User: What is the target, and where does the binder sit?

Advisor: It is a putative pre-16S rRNA nuclease from Eubacteriales, possibly just one domain. The site is a largely acidic helical surface with neighboring loops and a strand. All structures and outcomes here are computed predictions, and none comes from an experiment.

User: The target sequence is: MKYIGLDYGSKTVGVALSDPTGKLAHGVEIVRRENEKRLRRTCARIESIIVDSKVDEVVVGLPLNMDGSEGERAEKARAFADMIGRRTGLPIHMIDERLTTVEADEIMDANEIVDRRERKDRVDSIAAAIILQDYINSLEN

The starting binder, a nanobody, is: DVQLVESGGGLVQPGGSLRLSCAASESKWHFKTRAWYRQGPGEQRELVAVIRRRGRTEYADSVKGRFTISRDNAKNMVYLLMSNLRPEDTAVYYCNRRPSGPWGQGTQVTVSS

Predicted structure:
């Protein structure tokens, strides 16, 4: 079973894949776009990764408000997830992504990644890996 | 496996105070971000307070100025000091690192008017 994890943002999508065992997530790419509304190339790249890696299921982060409610960011993430689901025919799973950026920062601290530009260049793929790992861990129940 | 045990809840009058505690079974837990969540009847689980590895804290607007998160790394404990409690603070309170994975049973806080 092969999973892809997606951290949908305003100008980026962080991408993670499961390893051959299906047990460990790792960040693989950050797909960037010029503005929030230009999704065509972004979706094409993600679909290319899905095909090339023979992905079976899609996991997307759900950016909830602190109180657990869905706001504009969550609605956009769901719309993006629906678009990928319609285009690929794959199952879509939404994962609560509250505090993923905090954990990504802690991972970078632990690995002594201190340069501001390098951290900015890595945070979204690490966050995608955290989101995907949360989903994988939930399956072990 | 990390086991989390929340305690310190109870029945309290409006304006009262309580201190919640979160114990973890593994010592490496004290090096990670810790958070308190609450869930009232029919409500979504709310992230209430966060304490980062380096000590920085964040609070939901609904509790800012009334709640204080802290920790004791030597005892591997995280605390939530709740002051000036209101009926809307009534909920089951949980601790966790992130809003995923296994949850403890939580500790009930009831603020009766």
């Amino acid at each position: 079973m092969k999973y892809i994890g997606l951290d949908y943002g305003s100008k980026t999508v962080g991408v993670a894949l499961s390893d051959p065992t299906g047990k460990l997530a790792h960040g693989v790419e950050i797909v960037r776009r010029e503005n929030e509304k230009r999704l065509r190339r972004t979706c094409a790249r993600i679909e290319s990764i899905i095909v090339d890696s023979k992905v079976d299921e899609v996991v997307v982060g759900l950016p909830l408000n602190m109180d657990g409610s869905e706001g504009e960011r969550a609605e956009k993430a769901r719309a993006f997830a629906d678009m990928i689901g319609r285009r690929t025919g794959l199952p879509i799973h939404m994962i609560d992504e509250r505090l993923t950026t905090v954990e990504a920062d802690e991972i970078m601290d632990a690995n002594e990644i201190v340069d501001r530009r390098e951290r900015k260049d890595r945070v979204d793929s690490i966050a995608a890996a955290i989101i995907l790992q949360d989903y994988i861990n939930s399956l072990e129940n | 496996d990390v086991q989390l045990v929340e305690s310190g809840g109870g029945l309290v009058q409006p304006g009262g105070s309580l201190r919640l505690s979160c114990a973890a079974s593994e010592s490496k837990w004290h090096f990670k971000t810790r958070a308190w969540y609450r869930q009232g009847p029919g409500e979504q689980r709310e992230l209430v307070a966060v304490i980062r590895r380096r000590g920085r804290t964040e609070y939901a607007d609904s509790v800012k100025g009334r709640f204080t998160i802290s920790r004791d790394n030597a005892k591997n404990m995280v605390y939530l000091l709740m002051s000036n409690l209101r009926p809307e603070d009534t909920a089951v309170y949980y601790c966790n690192r992130r809003p995923s994975g296994p949850w403890g049973q939580g500790t009930q806080v009831t603020v009766s008017s």

Numbering runs sequentially along each chain, not by an antibody scheme, and swaps always name binder residues. Take T33A with S100N. In CDR1, T33 packs on target V102 and hydrogen-bonds to target E106; in CDR3, S100 grazes target D134. How does this candidate stack up against the starting design, our reference?

Advisor: Roughly level, by prediction. A33 keeps only the backbone hydrogen bond to E106, while N100 hydrogen-bonds to target D134 and the backbone of target D96. Gains and losses may cancel. The reference stays.

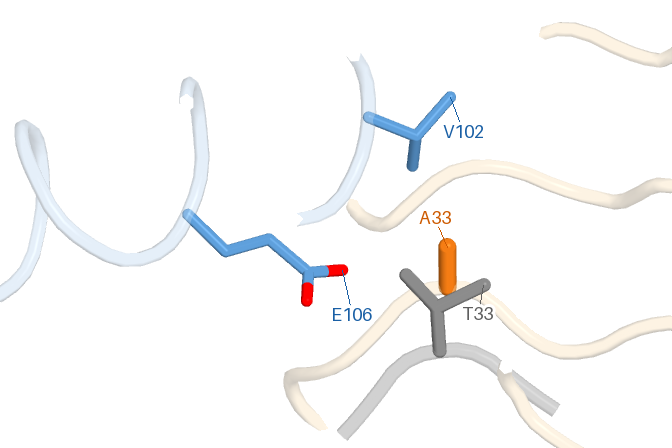
T33A beside target V102 and E106, with the old side chain gray, the new one orange and target residues blue. Dashes in these pictures mark polar contacts in a single prediction; the text follows the consensus of the predictions, so the two can differ.

User: Now A35L with P99N. CDR1's A35 brushes target L99, and CDR3's P99 rests on target D96 and R98. Describe how this candidate binds.

Advisor: It is predicted to bind far more weakly than the reference, with no reliable placement. Leucine may crowd a tight spot, or losing proline may loosen CDR3.

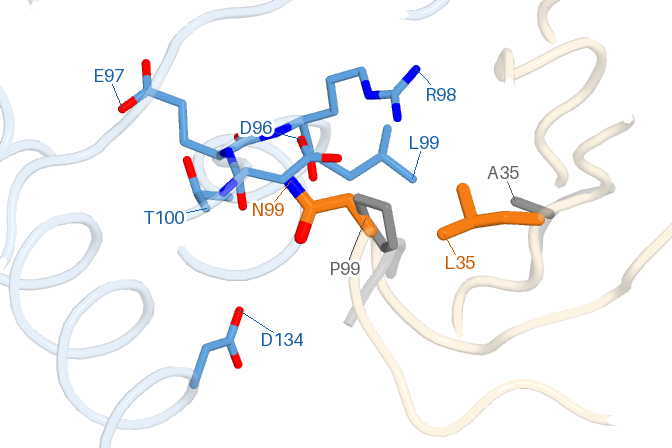
P99N and A35L laid onto the earlier pose, near target D96, R98 and L99.

User: In CDR3, R97 forms a salt bridge with target E103. Binder R98 bridges to target E103 and D134 and packs against target L99 and I130. How is binding affected by R97F with R98Y?

Advisor: Very negatively, in the prediction, and no trustworthy pose emerges. Aromatic rings cannot replace the positive charges facing these acids, which probably explains it.

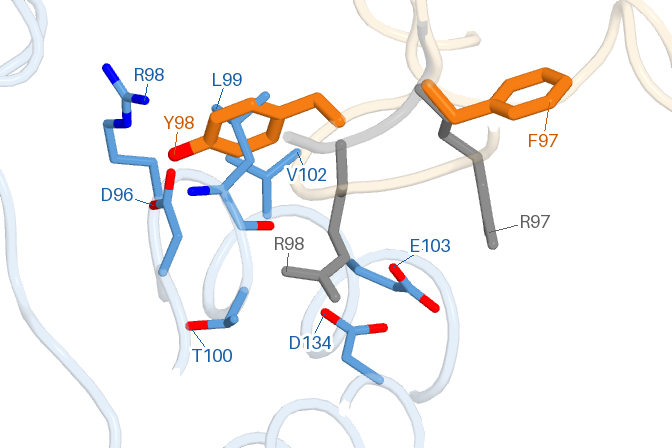
R98Y and R97F laid onto the earlier pose, near target L99, E103 and D134.

User: CDR2's V50 sits against target L99, and S100 is near target D134. Does V50L with S100D undermine the reference?

Advisor: Yes, predicted binding falls sharply, and the pose is uncertain. Aspartate could repel D134, and leucine could overfill valine's space.

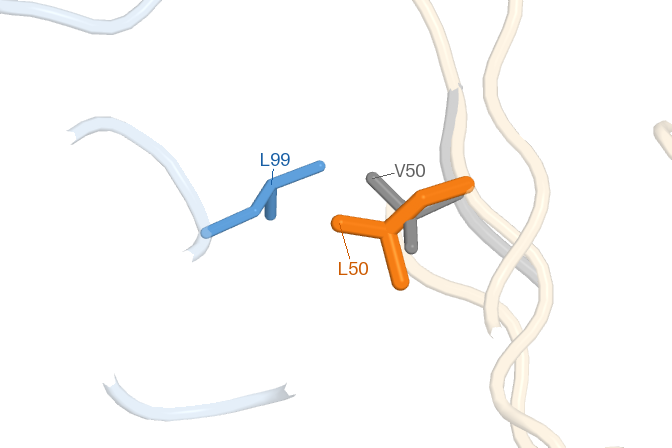
V50L laid onto the earlier pose, beside target L99.

User: How does V50Y with P99W stack up? These replace the valine on target L99 and the proline on target D96 and R98.

Advisor: Far behind, as modelled, with no dependable pose. Both new side chains are much larger, so crowding is plausible at either position.

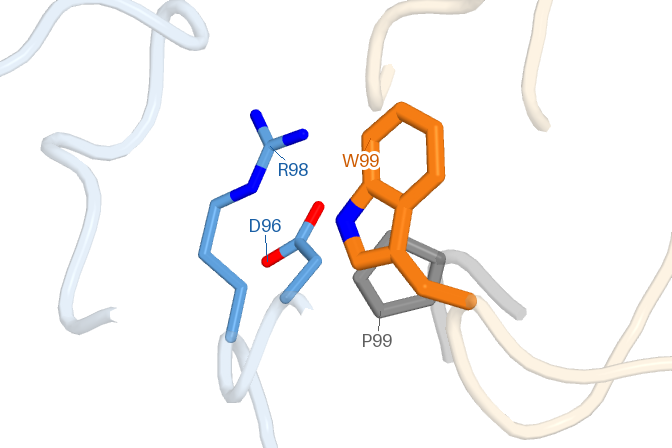
P99W beside target D96 and R98.

User: CDR2's R53 has a salt bridge to target D109, and S100 lightly touches target D134. Describe binding with R53H and S100G.

Advisor: It is expected to be weaker than the reference's. H53 loses the bridge and only skims target E106, while G100 still grazes D134. The lost charge pair may matter, as may glycine's flexibility.

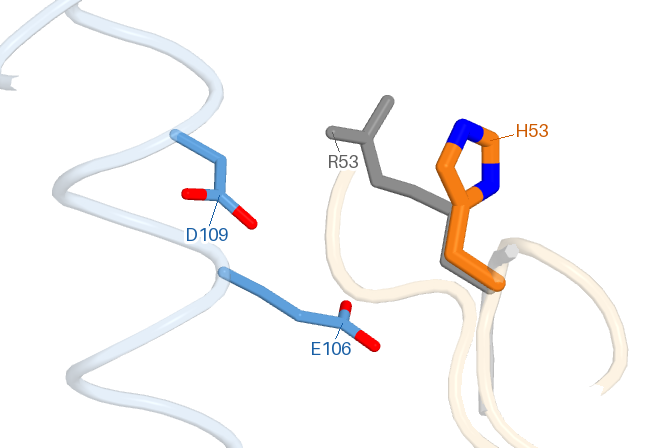
R53H near target E106 and D109.

User: How is binding affected by Y59M with R98P? CDR2's Y59 brushes target M66, and binder R98 holds target E103 and D134.

Advisor: The predicted effect is strongly negative, leaving no credible pose. Proline removes arginine's charge and reach and restricts the backbone. That seems the likelier cause, though Y59M is not tested alone.

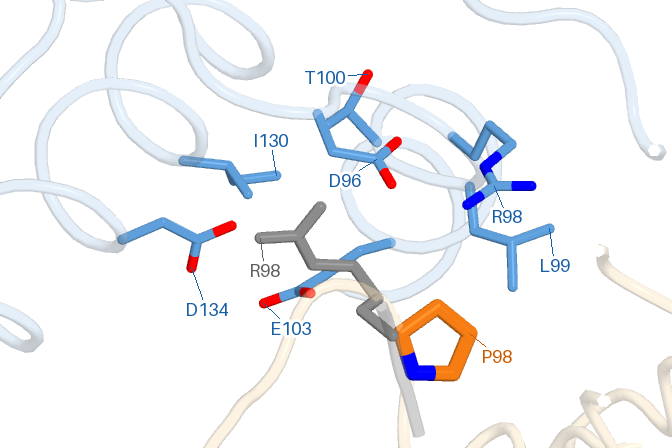
R98P laid onto the earlier pose, near target L99, E103, I130 and D134.

User: Does A35L with R98G undermine the reference? They replace the alanine near target L99 and that same bridging arginine.

Advisor: Yes, severely, according to the prediction, and the binder finds no clear position. Glycine offers neither charge nor side-chain packing, but A35L also appears in an earlier steep drop, so either could be responsible.

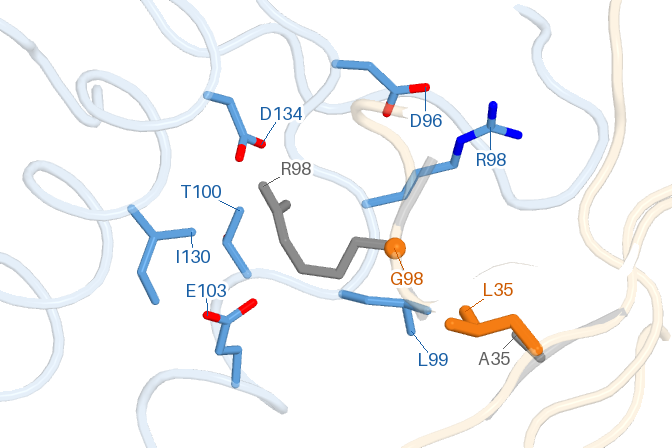
R98G and A35L laid onto the earlier pose, near target L99, E103 and D134.

User: CDR2's R54 forms a salt bridge with target D109, and S100 just reaches target D134. How does R54K with S100N stack up?

Advisor: Ahead, by prediction, so both swaps enter the reference. K54 has no lasting target contact, while N100 packs on D134 and hydrogen-bonds to it and to target D96's backbone. The amide's longer reach probably helps, although N100 alongside T33A only draws level.

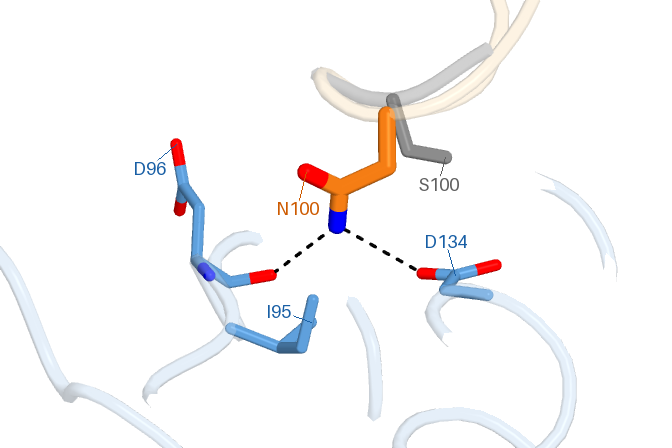
S100N among target I95, D96 and D134.

User: CDR1's K32 skims target E106, and T33 contacts target V102 and E106. Describe how K32F with T33A binds.

Advisor: It is predicted to bind more tightly, and becomes the reference. F32 packs on target E103, and A33 on E106. The ring may cover the glutamate's nonpolar stem, but neither swap can take sole credit.

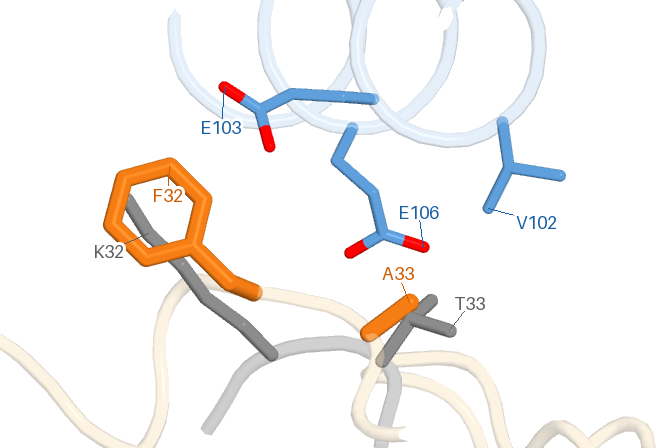
T33A and K32F beside target V102, E103 and E106.

User: In this reference, CDR2's R52 packs on target V102 and bridges to target D105, and R53's backbone hydrogen-bonds to target E106. How is binding affected by R52K with R53S?

Advisor: Hardly at all, as computed, so the reference stays. K52 keeps V102 but loses D105. S53 packs on E106 and retains the backbone bond, which needs no particular side chain. Binder K54 gains a bridge to target D109, perhaps compensating.

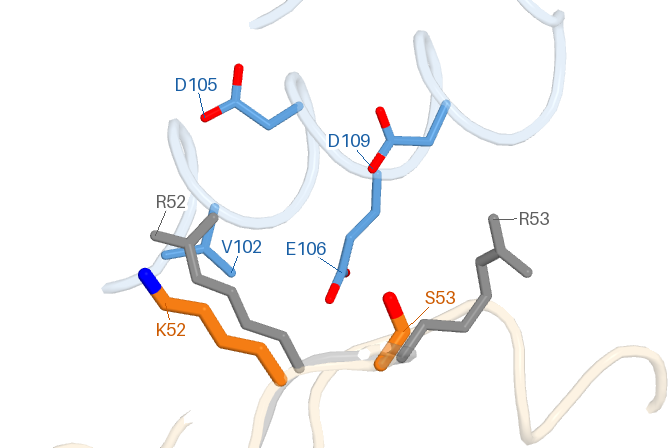
R52K and R53S near target V102, D105, E106 and D109.

User: Does K28T with R52L undermine the reference? CDR1's K28 has no stable target contact, while R52 meets target V102 and D105.

Advisor: Yes, the predicted loss is large. T28 stays out of contact, and L52 keeps V102 but loses D105. Binder R53 gains a bridge to target D109, and binder R98 stops packing on target T100. The lysine candidate loses D105 too yet stays level, so reduced positive charge may matter more than that particular bridge.

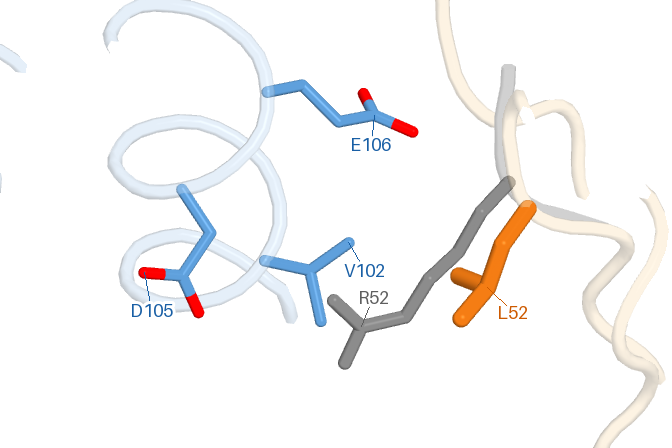
R52L near target V102, D105 and E106.

User: How does A35Y with R97Y stack up? A35 is close to target L99, and R97 pairs with target E103.

Advisor: Far behind in predicted binding, without a convincing pose. Added bulk at binder position 35 and lost charge at 97 are both plausible causes.

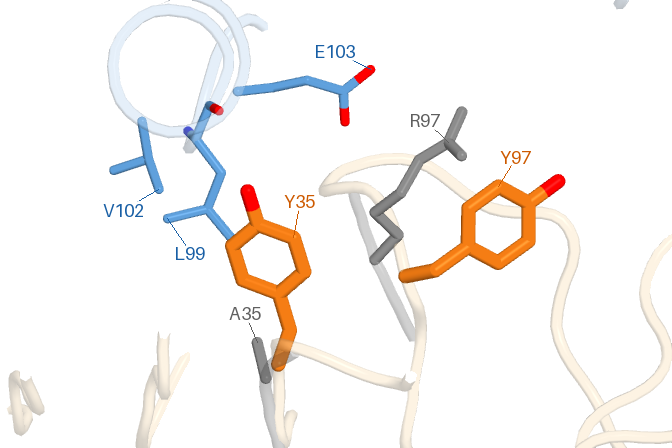
R97Y and A35Y laid onto the earlier pose, near target L99, V102 and E103.

User: K54 has no steady partner, and N100 hydrogen-bonds to target D96 and D134. Describe binding with K54R and N100Y.

Advisor: It is modelled as far weaker, with the placement unresolved. K54R restores a residue the starting design accommodates, so suspicion falls on tyrosine, probably too large for asparagine's niche.

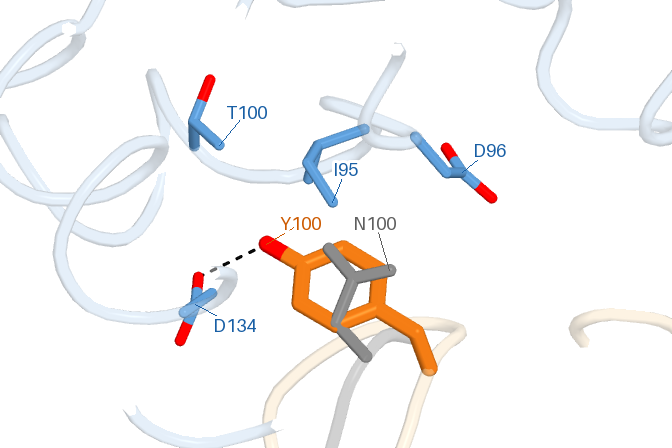
N100Y among target I95, D96, T100 and D134.

User: How is binding affected by A35M with N100H, replacing the alanine by target L99 and the asparagine linking target D96 and D134?

Advisor: Very negatively, the prediction says, and no firm pose results. Methionine adds bulk, and histidine's ring may not reproduce the amide's hydrogen bonds. Their effects cannot be separated.

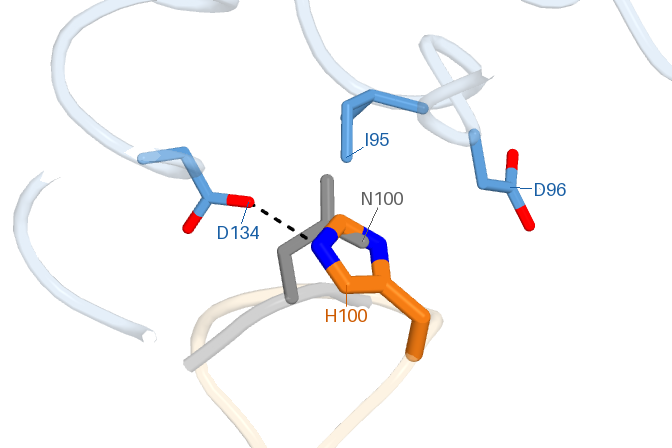
N100H among target I95, D96 and D134.

User: CDR2's E58 grazes target M66, and R97 bridges to target E103. Does E58Y with R97N undermine the reference?

Advisor: Yes, heavily, by prediction. Y58 packs on M66 and binder R53 on target E106, but N97 only brushes target L99 and E103. Binder F32, Q44 and R45 lose their contacts with target E103, G68 and R98, respectively. This suggests R97's bridge helps seat the wider interface.

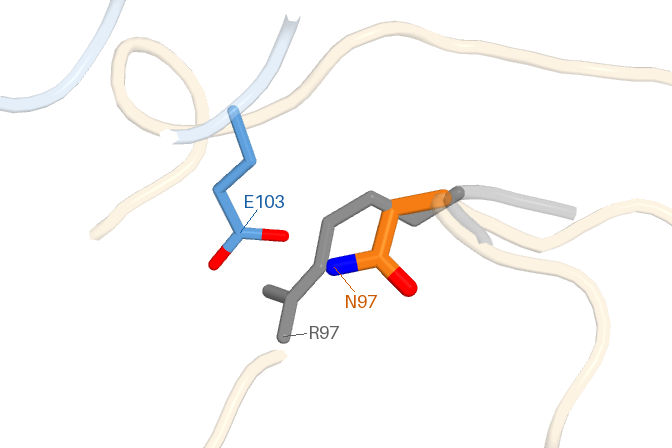
R97N beside target E103.

User: CDR1's F31 lightly touches target E106, as Y59 does target M66. How does F31L with Y59N stack up?

Advisor: Roughly level in the prediction, so the reference stays. L31 makes no consistent contact, and N59 still grazes M66. Both positions seem peripheral.

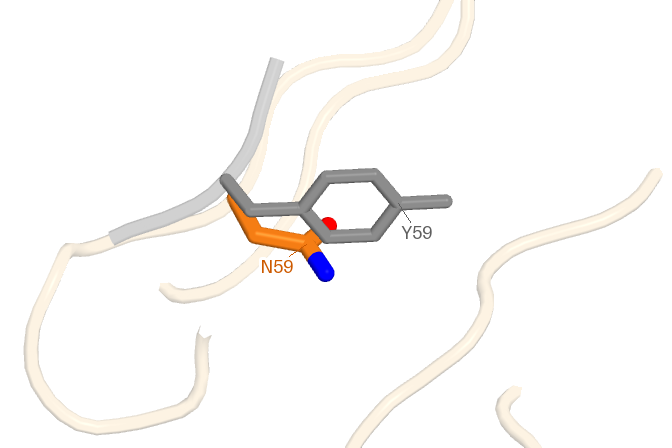
Y59N, with no target residue close enough to be drawn.

User: CDR1's R34 has no steady target contact, and R52 engages target V102 and D105. Describe binding with R34M and R52K.

Advisor: It is predicted to be far weaker, with no reliable pose. R52K is tolerated alongside R53S, which casts suspicion on R34M. Contacts don't explain this; R34 may support the binder's own structure.

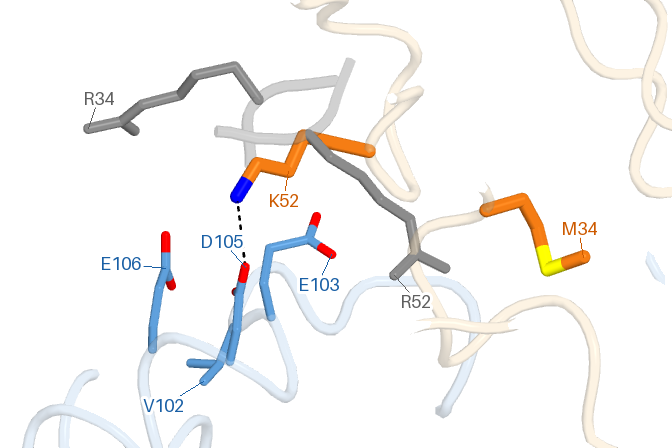
R52K and R34M near target V102, E103, D105 and E106.

User: Which design comes out best overall?

Advisor: The one carrying K32F, T33A, R54K and S100N. It is predicted to bind far better than the start, with a confidently modelled interface.

Its sequence is: DVQLVESGGGLVQPGGSLRLSCAASESKWHFFARAWYRQGPGEQRELVAVIRRKGRTEYADSVKGRFTISRDNAKNMVYLLMSNLRPEDTAVYYCNRRPNGPWGQGTQVTVSS

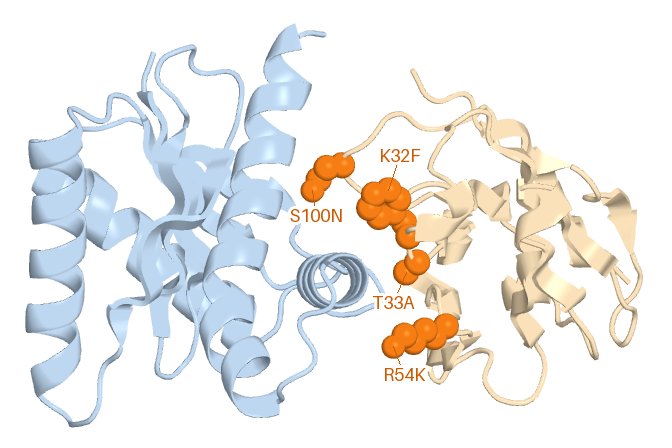
The final complex, with the target pale blue, the binder pale orange and side chains that differ from the start as orange spheres.

User: What does this target want from a binder?

Advisor: The predictions favor long, positive side chains facing its acids. Binder R97 and R98 pair with target E103, and binder R98 also reaches target D134 while packing on target L99, T100 and I130. A compact amide at binder position 100 links target D96 and D134. Binder position 52 appears to suit arginine or lysine near target V102 and D105, whereas a bridge to target D109 seems dispensable.

They also favor close packing: binder F32 and A33 on target E103 and E106, binder V50 on target L99, and binder P99 on target D96 and R98. The framework contributes throughout, though no swap tests it. Binder L47 and A60 meet target M66, binder Q44 and E46 meet target G68 and D67, and binder R45 hydrogen-bonds to target R98.

On the binder, the predictions argue against enlarging A35 or V50, replacing R34, R97, R98 or P99, or putting an acid or a ring at position 100. Every candidate pairs two swaps, so each preference remains an inference.